The starting design was a 120-residue nanobody modelled against tRNA pseudouridine synthase C from Gammaproteobacteria.

Target sequence: MHDRHLIHSLLAQLQAALQQAQLWQSSPPSAEALASRQPFACDTLRFEQWVQFLYLPRLQQLMEAGQALPTKVAVAPMAEESWRGRSGLDGVVDLLAQLDRALSQPEGASGD

Starting nanobody: DVQLVESGGGLVQAGGSLRLSCAASGFTFFPYRMYWGRQAPGKGREWVSGINYDGSSTAYASSVKGRFTISRDNAKNTLYLQMNNLKPEDTALYYCAKALEVLFRKYEYWGQGTQVTVSS

The predicted pose of the binder on its target:
Amino acid sequence: MHDRHLIHSLLAQLQAALQQAQLWQSSPPSAEALASRQPFACDTLRFEQWVQFLYLPRLQQLMEAGQALPTKVAVAPMAEESWRGRSGLDGVVDLLAQLDRALSQPEGASGD
Amino acid sequence: DVQLVESGGGLVQAGGSLRLSCAASGFTFFPYRMYWGRQAPGKGREWVSGINYDGSSTAYASSVKGRFTISRDNAKNTLYLQMNNLKPEDTALYYCAKALEVLFRKYEYWGQGTQVTVSS
């Protein structure tokens, strides 16, 4: 079962951390860029844009609607790869890792 | 250019061993779950084994459990299948695949395969 109070808090902290790191932009990407069929929209978006405009809004929508949340979540590894060599982002990566853990549900004993 | 290239197949006598490799390029390998499948002549595709992104969880079809071992090396972007005690019924085209689920979207890509033939 998801701890929705924890998840709600982590989403708010993530947004604040992105804003403080100057990774939050005021203008959205184009509708075409947001409609990317690639994982993390990696062909059209920077990773921080994917977090701001696709990841956060979708999770917030699911939370507000009381709908099921994703249970196979590994966003922090993608953040580490995408932000390799950039300083000052460890806190943001840590929040994504906390969110990965809060969202992810145990696989069976045999795993996937 | 996403590529999954299998190698290490061949002809082997029953009871023998082979090690398959799957070299990945053109995408970020690390977040993907990887798996091996096979397709025998005239049959549908069969899932063989899977491994999560960091190798901490593995799973096997009952027909290969105890004989096959899946592994991955994320530094080399390579997936492996060690096949021991091979049987004629293991004869098939073996292919690797990547899978990722992000926000309920599933992303899947399959390699072309490497032939394994096990003689009696």
């Amino acid at each position: 079962m998801h701890d929705r109070h924890l998840i709600h808090s982590l989403l708010a902290q993530l947004q604040a951390a992105l804003q403080q790191a100057q990774l939050w932009q005021s203008s959205p990407p184009s509708a075409e860029a947001l409609a990317s069929r690639q994982p993390f929209a990696c062909d059209t978006l920077r990773f921080e844009q994917w977090v701001q405009f696709l990841y956060l809004p979708r999770l917030q929508q699911l939370m507000e609607a009381g709908q099921a949340l994703p249970t196979k979540v590994a966003v922090a590894p993608m953040a580490e790869e995408s932000w390799r060599g950039r300083s000052g982002l460890d806190g943001v990566v840590d929040l994504l890792a906390q969110l990965d853990r809060a969202l992810s549900q145990p696989e069976g004993a045999s795993g996937d | 250019d996403v590529q999954l290239v299998e190698s290490g197949g061949g002809l082997v006598q029953a009871g023998g061993s082979l090690r398959l490799s799957c070299a990945a390029s053109g995408f970020t390998f690390f977040p993907y779950r990887m798996y091996w499948g096979r397709q025998a002549p005239g049959k549908g595709r069969e899932w063989v084994s899977g491994i999560n992104y960091d190798g901490s969880s593995t799973a096997y079809a009952s027909s290969v459990k105890g004989r096959f071992t899946i592994s991955r090396d994320n530094a080399k972007n390579t997936l492996y299948l060690q096949m021991n005690n091979l049987k004629p019924e293991d004869t098939a085209l073996y292919y690797c695949a990547k899978a990722l689920e992000v926000l309920f979207r599933k992303y899947e890509y399959w390699g072309q395969g490497t032939q394994v033939t096990v003689s009696s």

Residues are numbered sequentially along each chain, not by an antibody scheme. In the binder's CDR3, Val102, Leu103 and Phe104 covered a largely hydrophobic surface that included the target's Phe40, Trp50, Tyr55 and Leu62, while Arg105 and Tyr107 met the target loop spanning Ser36 to Pro39. CDR1 and CDR2 added contacts with the target's Pro39, Pro77 and Met78. All structures and binding changes described here were predicted by computer, not measured. Each new design was built on and compared with the best so far, called the parent.

Once G50A+V102T was made, the binder was predicted to grip the target more loosely than the parent did. Binder Gly50 had no stable contact, whereas Val102 lay against the target's Phe40 and Trp50. Threonine swaps one of valine's methyl groups for a hydroxyl, plausibly a poor match for those aromatic rings. The design could not be placed reliably, however, and either edit could have been responsible.

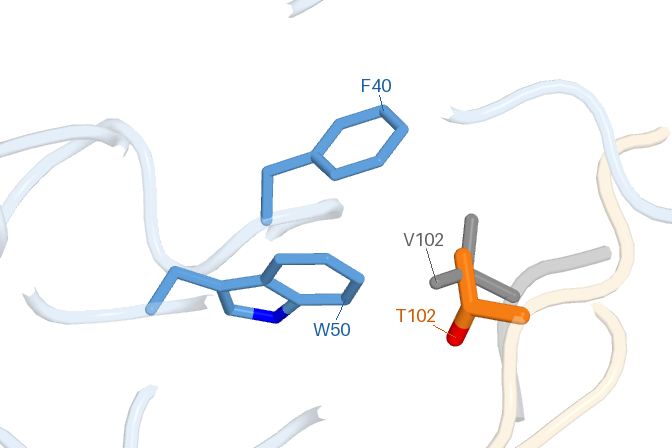
V102T beside target Phe40 and Trp50, with the old side chain in gray, the new one in orange and target residues in blue. Only one of the repeated predictions is pictured each time, with dashes for its possible hydrogen bonds; the text goes by what most predictions agree on, which may be fewer bonds.

The next change was E101D+R105E, and the computed outcome was a decline in binding. Binder Glu101 had only grazed target Lys72, while Arg105 had hydrogen-bonded to the backbone of target Ser36. A glutamate side chain cannot donate such a bond and also reverses the charge, but no dependable pose emerged to show which differences mattered.

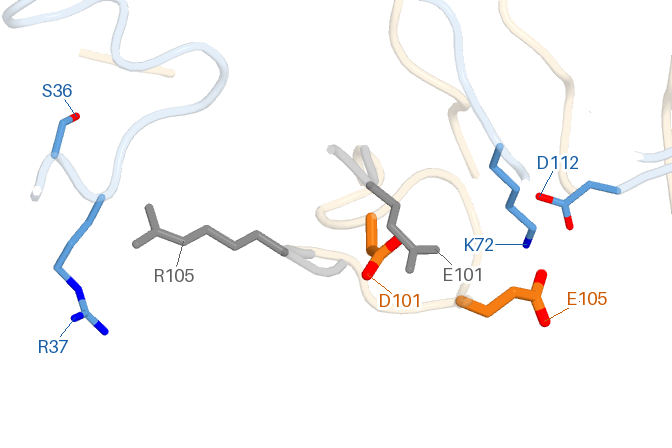
E101D+R105E laid onto the parent's pose, with target Ser36, Arg37, Lys72 and Asp112.

Predicted affinity for G50Y+Y107V was compromised. Binder Tyr107 had rested on the target's Gln38 and Pro39, and valine may have been too short to replace its ring. Tyrosine at position 50 also added considerable bulk where there had been no side chain. The binder's placement became uncertain.

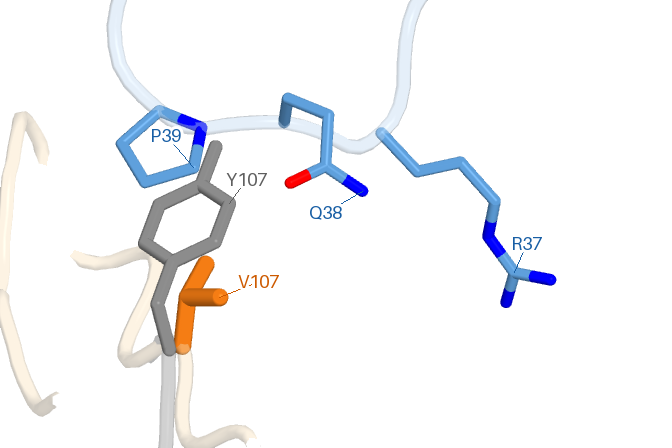
Y107V with target Arg37, Gln38 and Pro39.

The modelled effect of L100G+E101D on binding was unfavorable. Binder Leu100 had just brushed the target's Pro39 and Phe40, as Glu101 had its Lys72, and such light contacts do not readily explain why the design lacked a reliable pose. Glycine's flexibility or aspartate's shorter reach may have unsettled CDR3.

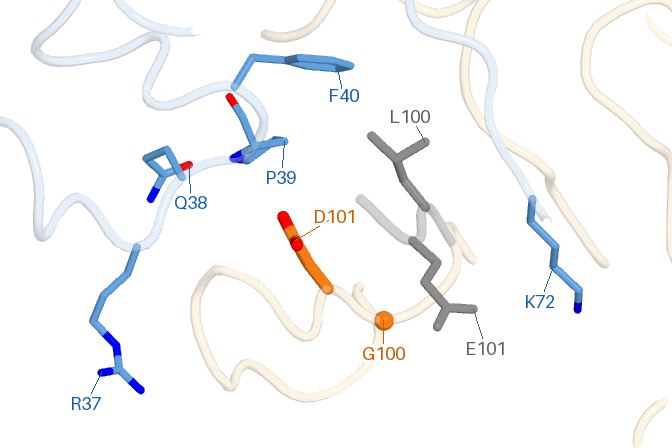
L100G+E101D laid onto the parent's pose, with target Arg37 to Phe40 and Lys72.

A59L+Y107W amounted to a predicted downgrade to binding. Binder Ala59 had been at the fringe of the target's Gly111 and Asp112, and Tyr107 against its Gln38 and Pro39. Both replacements were larger, so a poorer fit was possible even with an aromatic ring kept at 107, though the new contacts were too uncertain to read.

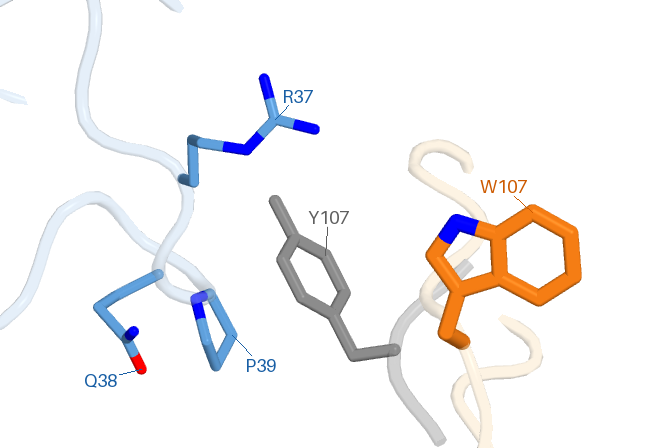
Y107W overlaid on the parent's pose, beside target Arg37, Gln38 and Pro39.

The binder was then changed by Y32F+A99S, and a large enhancement of predicted binding followed. Binder Tyr32 had leaned on target Pro39, but Phe32 had no stable contact, nor did position 99 before or after. Binder Thr28 also left target Met78, Leu103 left target Leu59, and Arg105 lost its hydrogen bond. These losses do not explain the gain; removing one hydroxyl and adding another may have altered how the loops sat. This design became the parent.

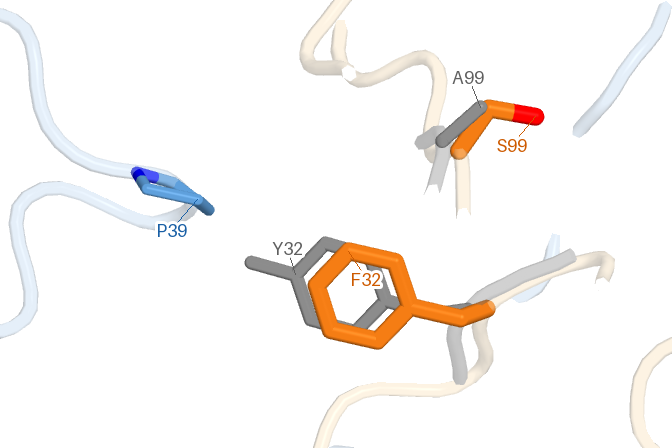
Y32F+A99S with target Pro39.

With L100F+V102T in place, the binder was expected to hold the target far more loosely than its new parent. There, binder Leu100 had touched target Pro39, and Val102 still sat against target Phe40 and Trp50. No trustworthy pose remained. A second setback involving Thr102 hinted that this aromatic patch preferred a nonpolar partner, although the edit was again not isolated.

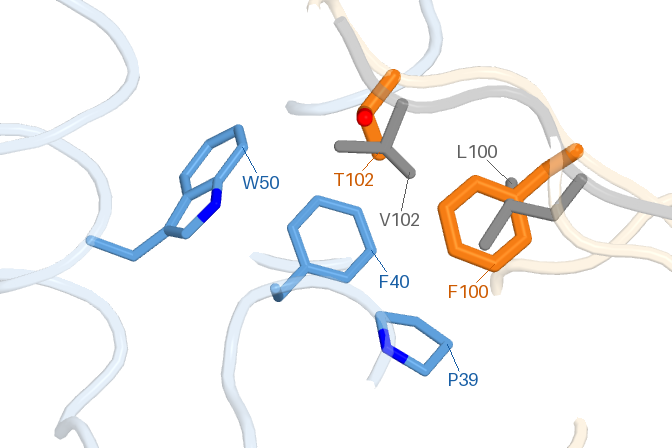
L100F+V102T with target Pro39, Phe40 and Trp50.

Another design carried L100D+Y109N, and the outcome was a steep decline in computed binding, with no well-defined placement. Aspartate put a charge where binder Leu100 had met the nonpolar ring of target Pro39, and shielding a charge from water is costly. Binder Tyr109 had no consistent target contact, but its ring may have supported the base of CDR3.

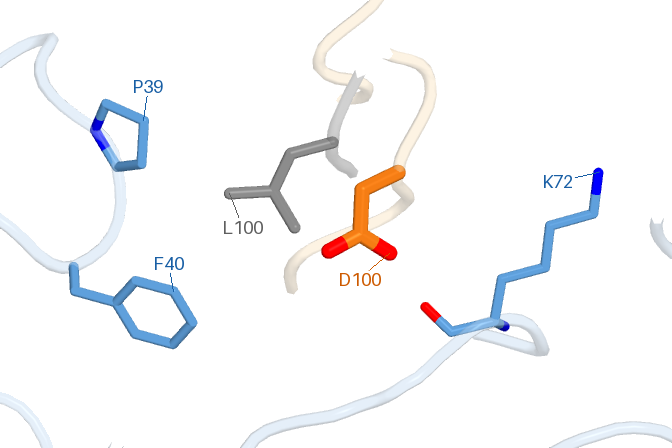
L100D with target Pro39, Phe40 and Lys72.

For F30I+R105Q, predicted affinity was improved. Binder Ile30 kept the target partners that Phe30 had in the parent: Pro39, Phe40, Cys42 and Met78. Binder Arg105 had pressed against target Arg37, one positive charge beside another, whereas neutral Gln105 made no lasting contact, which may have relieved repulsion. CDR1 also gained contacts, Phe27 with target Gln38 and Cys42, and Pro31 with target Met78. Both edits were carried forward.

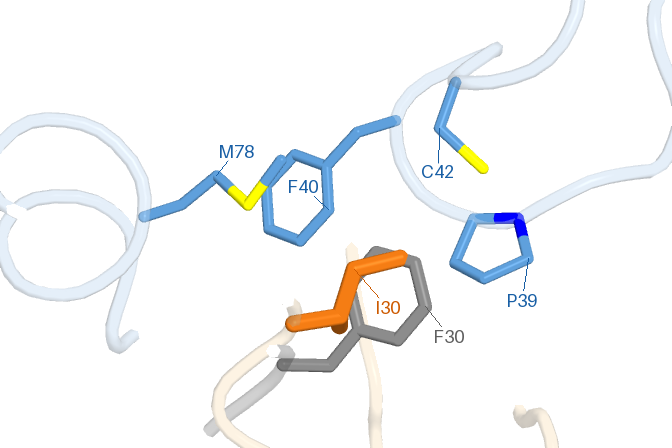
F30I with target Pro39, Phe40, Cys42 and Met78.

The computed effect of I30F+R33K on binding was strongly unfavorable. Binder Arg33 had lain against target Asp112, but Lys33 sat near the like charge of target Lys72. Phe30 held none of Ile30's contacts, and binder Phe29 and Pro31 came away from target Glu81 and Pro77, respectively. Since phenylalanine had fitted position 30 in the previous parent, the lysine was the likelier cause of this CDR1 disruption.

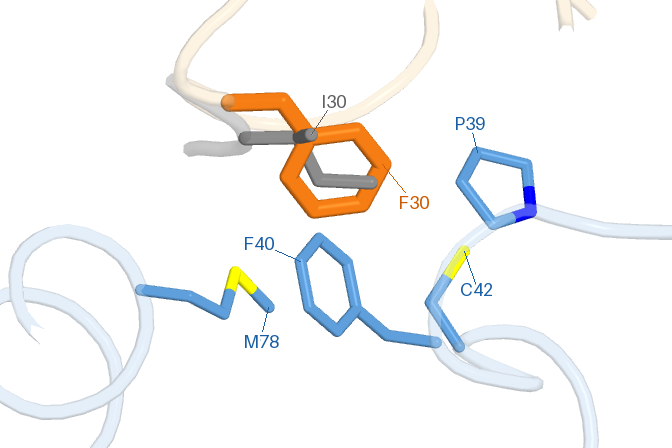
I30F with target Pro39, Phe40, Cys42 and Met78.

M34D+L100F was roughly neutral for predicted binding. Binder position 34 had no regular target contact in either form, and Phe100 lay on target Phe40 as Leu100 had. Binder Val102 lost its own contact with Phe40, and Phe27 left target Gln38 and Cys42. Tolerance of Phe100 here cast more suspicion on V102T in their earlier pairing. The parent was kept.

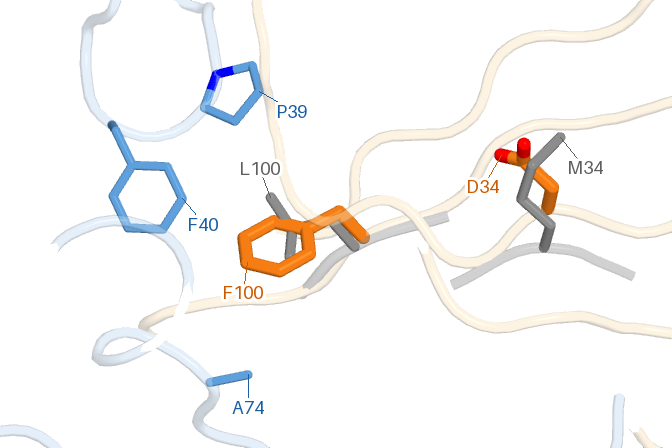
M34D+L100F with target Pro39, Phe40 and Ala74.

When the binder was changed by I30D+L100I, severe impairment of modelled binding followed, and the pose became unreliable. Binder Ile30 had nestled among the target's Pro39, Phe40, Cys42 and Met78, a nonpolar group with little to offer a carboxylate. That seemed the harsher edit, although altered branching at position 100, next to target Phe40, could have contributed.

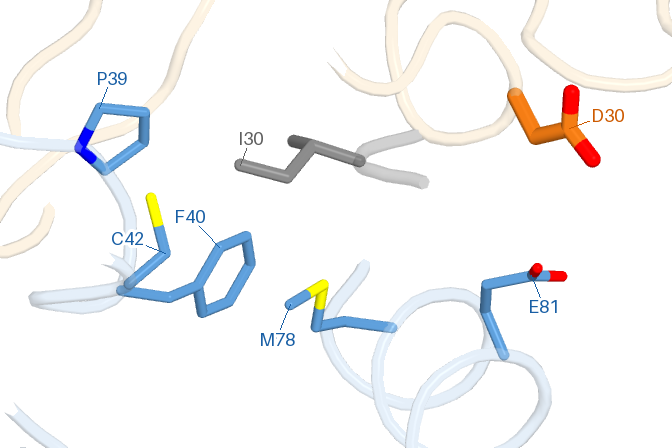
I30D laid onto the parent's pose, with target Pro39, Phe40, Cys42, Met78 and Glu81.

Once P31F+Y53E was made, the predicted grip was far looser than the parent's. Binder Pro31 had contacted target Pro77 and Met78, and Tyr53 had also rested on Pro77. The edits traded a compact, rigid residue for a bulky one and an aromatic ring for a charge. Either could have spoiled the fit, and there was no firm pose to distinguish them.

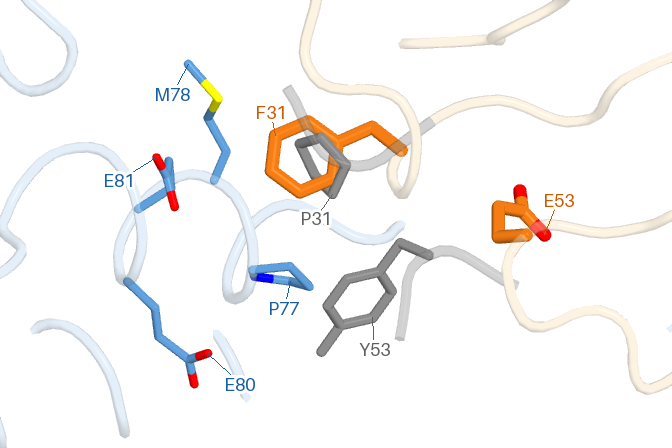
P31F+Y53E with target Pro77, Met78, Glu80 and Glu81.

The change F104V+Y109A brought a sharp decline in expected binding. Binder Phe104 had covered target Leu62, Leu69 and Pro70, whereas Val104 only skimmed target Arg58 and Leu62, probably lacking the size to fill that site. Ala109 lost tyrosine's faint touch on target Gln38 and Pro39. The pose shifted, giving binder Ile30, Pro31 and Tyr53 new contacts while Phe27 and Phe29 lost some.

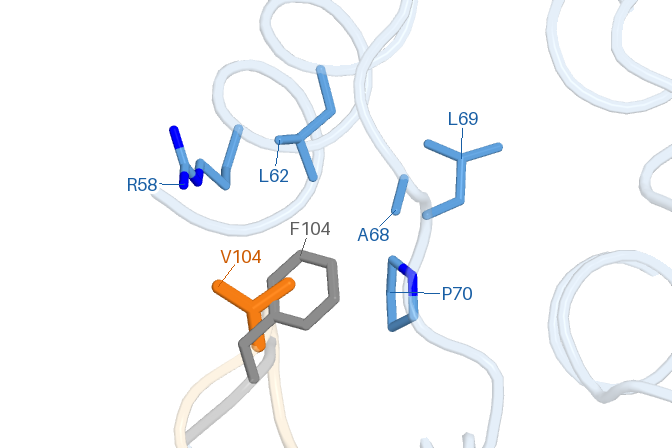
F104V with target Arg58, Leu62, Ala68, Leu69 and Pro70.

Modelled affinity for I30F+M34D was improved. Binder Phe30 took over Ile30's contacts with target Pro39, Phe40, Cys42 and Met78, while Asp34, like methionine, had no stable partner. Nearby, binder Arg33 formed a salt bridge with target Glu107, Phe29 reached target Pro77, and Pro31 reached target Ala74, although Phe27 and Leu100 gave up contacts. Each edit had appeared before in a pair that brought no gain, so they may have reshaped CDR1 together. This design became the parent.

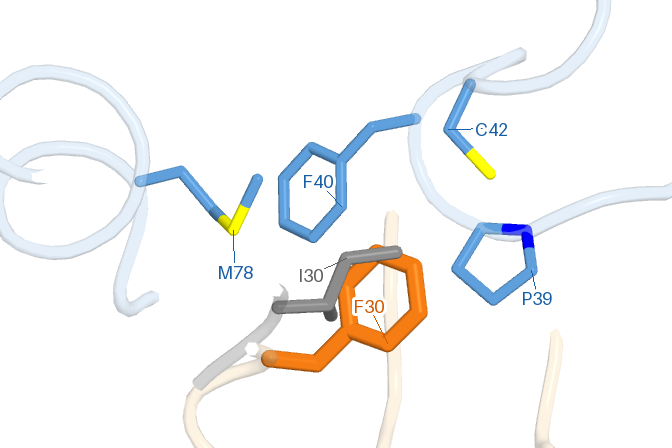
I30F among target Pro39, Phe40, Cys42 and Met78.

F104V+Y107L had a markedly unfavorable predicted effect on binding. Binder Val104 again lost the ring's packing with target Leu62, Leu69 and Pro70, and merely brushed target Arg58. Leu107 kept target Pro39 but lost tyrosine's contact with target Gln38 and its hydrogen bond to the backbone of target Arg37. New contacts from binder Pro31 and Trp47 apparently could not make up for two missing rings.

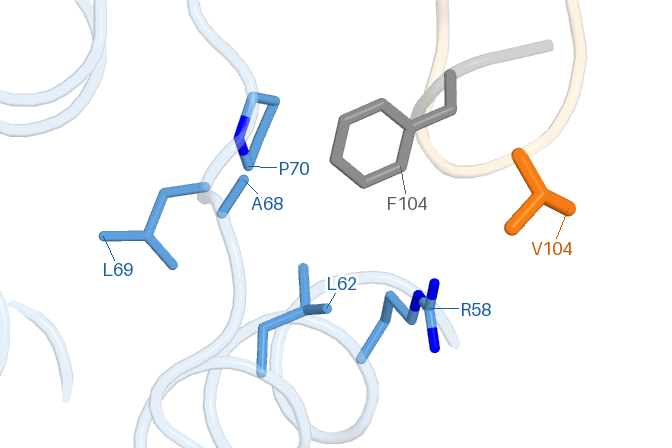
F104V beside target Arg58, Leu62, Ala68, Leu69 and Pro70.

L100G+E101D, repeated on this parent, was a downgrade to computed binding. Binder Gly100 lost leucine's contact with target Pro39, while Asp101 stayed against target Lys72. Binder Pro31 and Phe32 picked up target Phe40 and Pro39, respectively, but the Arg33 salt bridge and Tyr107 hydrogen bond disappeared, suggesting that the disturbance spread beyond the edited pair. Neither edit was kept.

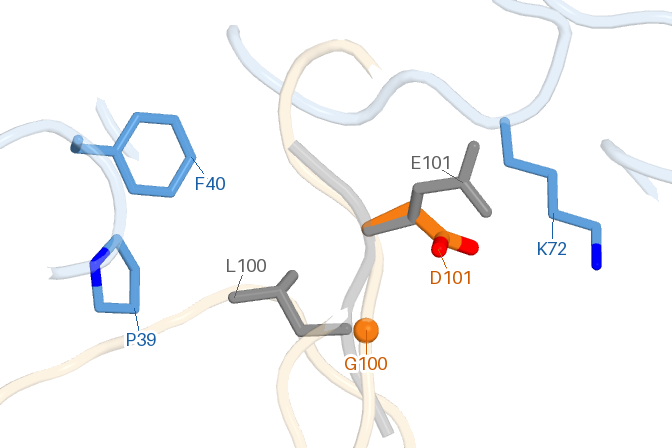
L100G+E101D with target Pro39, Phe40 and Lys72.

The best design overall carried Y32F+M34D+A99S+R105Q, with position 30 back to its original phenylalanine. It was predicted to bind far better than the starting design, and its interface was modelled with confidence.

Final nanobody: DVQLVESGGGLVQAGGSLRLSCAASGFTFFPFRDYWGRQAPGKGREWVSGINYDGSSTAYASSVKGRFTISRDNAKNTLYLQMNNLKPEDTALYYCAKSLEVLFQKYEYWGQGTQVTVSS

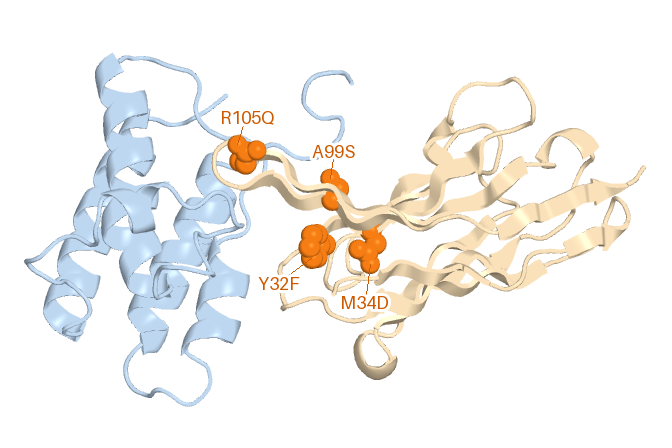
The whole final complex, with the target in pale blue, the binder in pale orange and side chains that differ from the start as orange spheres.

For this target, the predictions favored two hydrophobic groups on the binder. In CDR3, these were a small nonpolar Val102 against target Phe40 and Trp50, an aliphatic Leu103 against target Trp50, Tyr55 and Arg58, and a large aromatic Phe104 against target Leu62, Leu69 and Pro70. In CDR1, phenylalanine or isoleucine at 30 spanned target Pro39, Phe40, Cys42 and Met78, while Phe29 and Pro31 joined CDR2's Tyr53 around target Pro77.

Around those groups, the predictions favored tyrosine at binder position 107 for both packing and hydrogen bonding, arginine at 33 within reach of target Glu107, a sizeable hydrophobic residue at 100, and a neutral one at 105 near target Arg37. The retained edits at 32, 34 and 99 suggested that residues without direct contacts also deserve attention. Because edits came in pairs, these individual preferences remain inferences. With that caution, the changes to avoid were acidic residues at binder positions 30, 53 or 100, a polar group at 102, extra bulk at 31, glycine at 100, and smaller side chains at 104 or 107.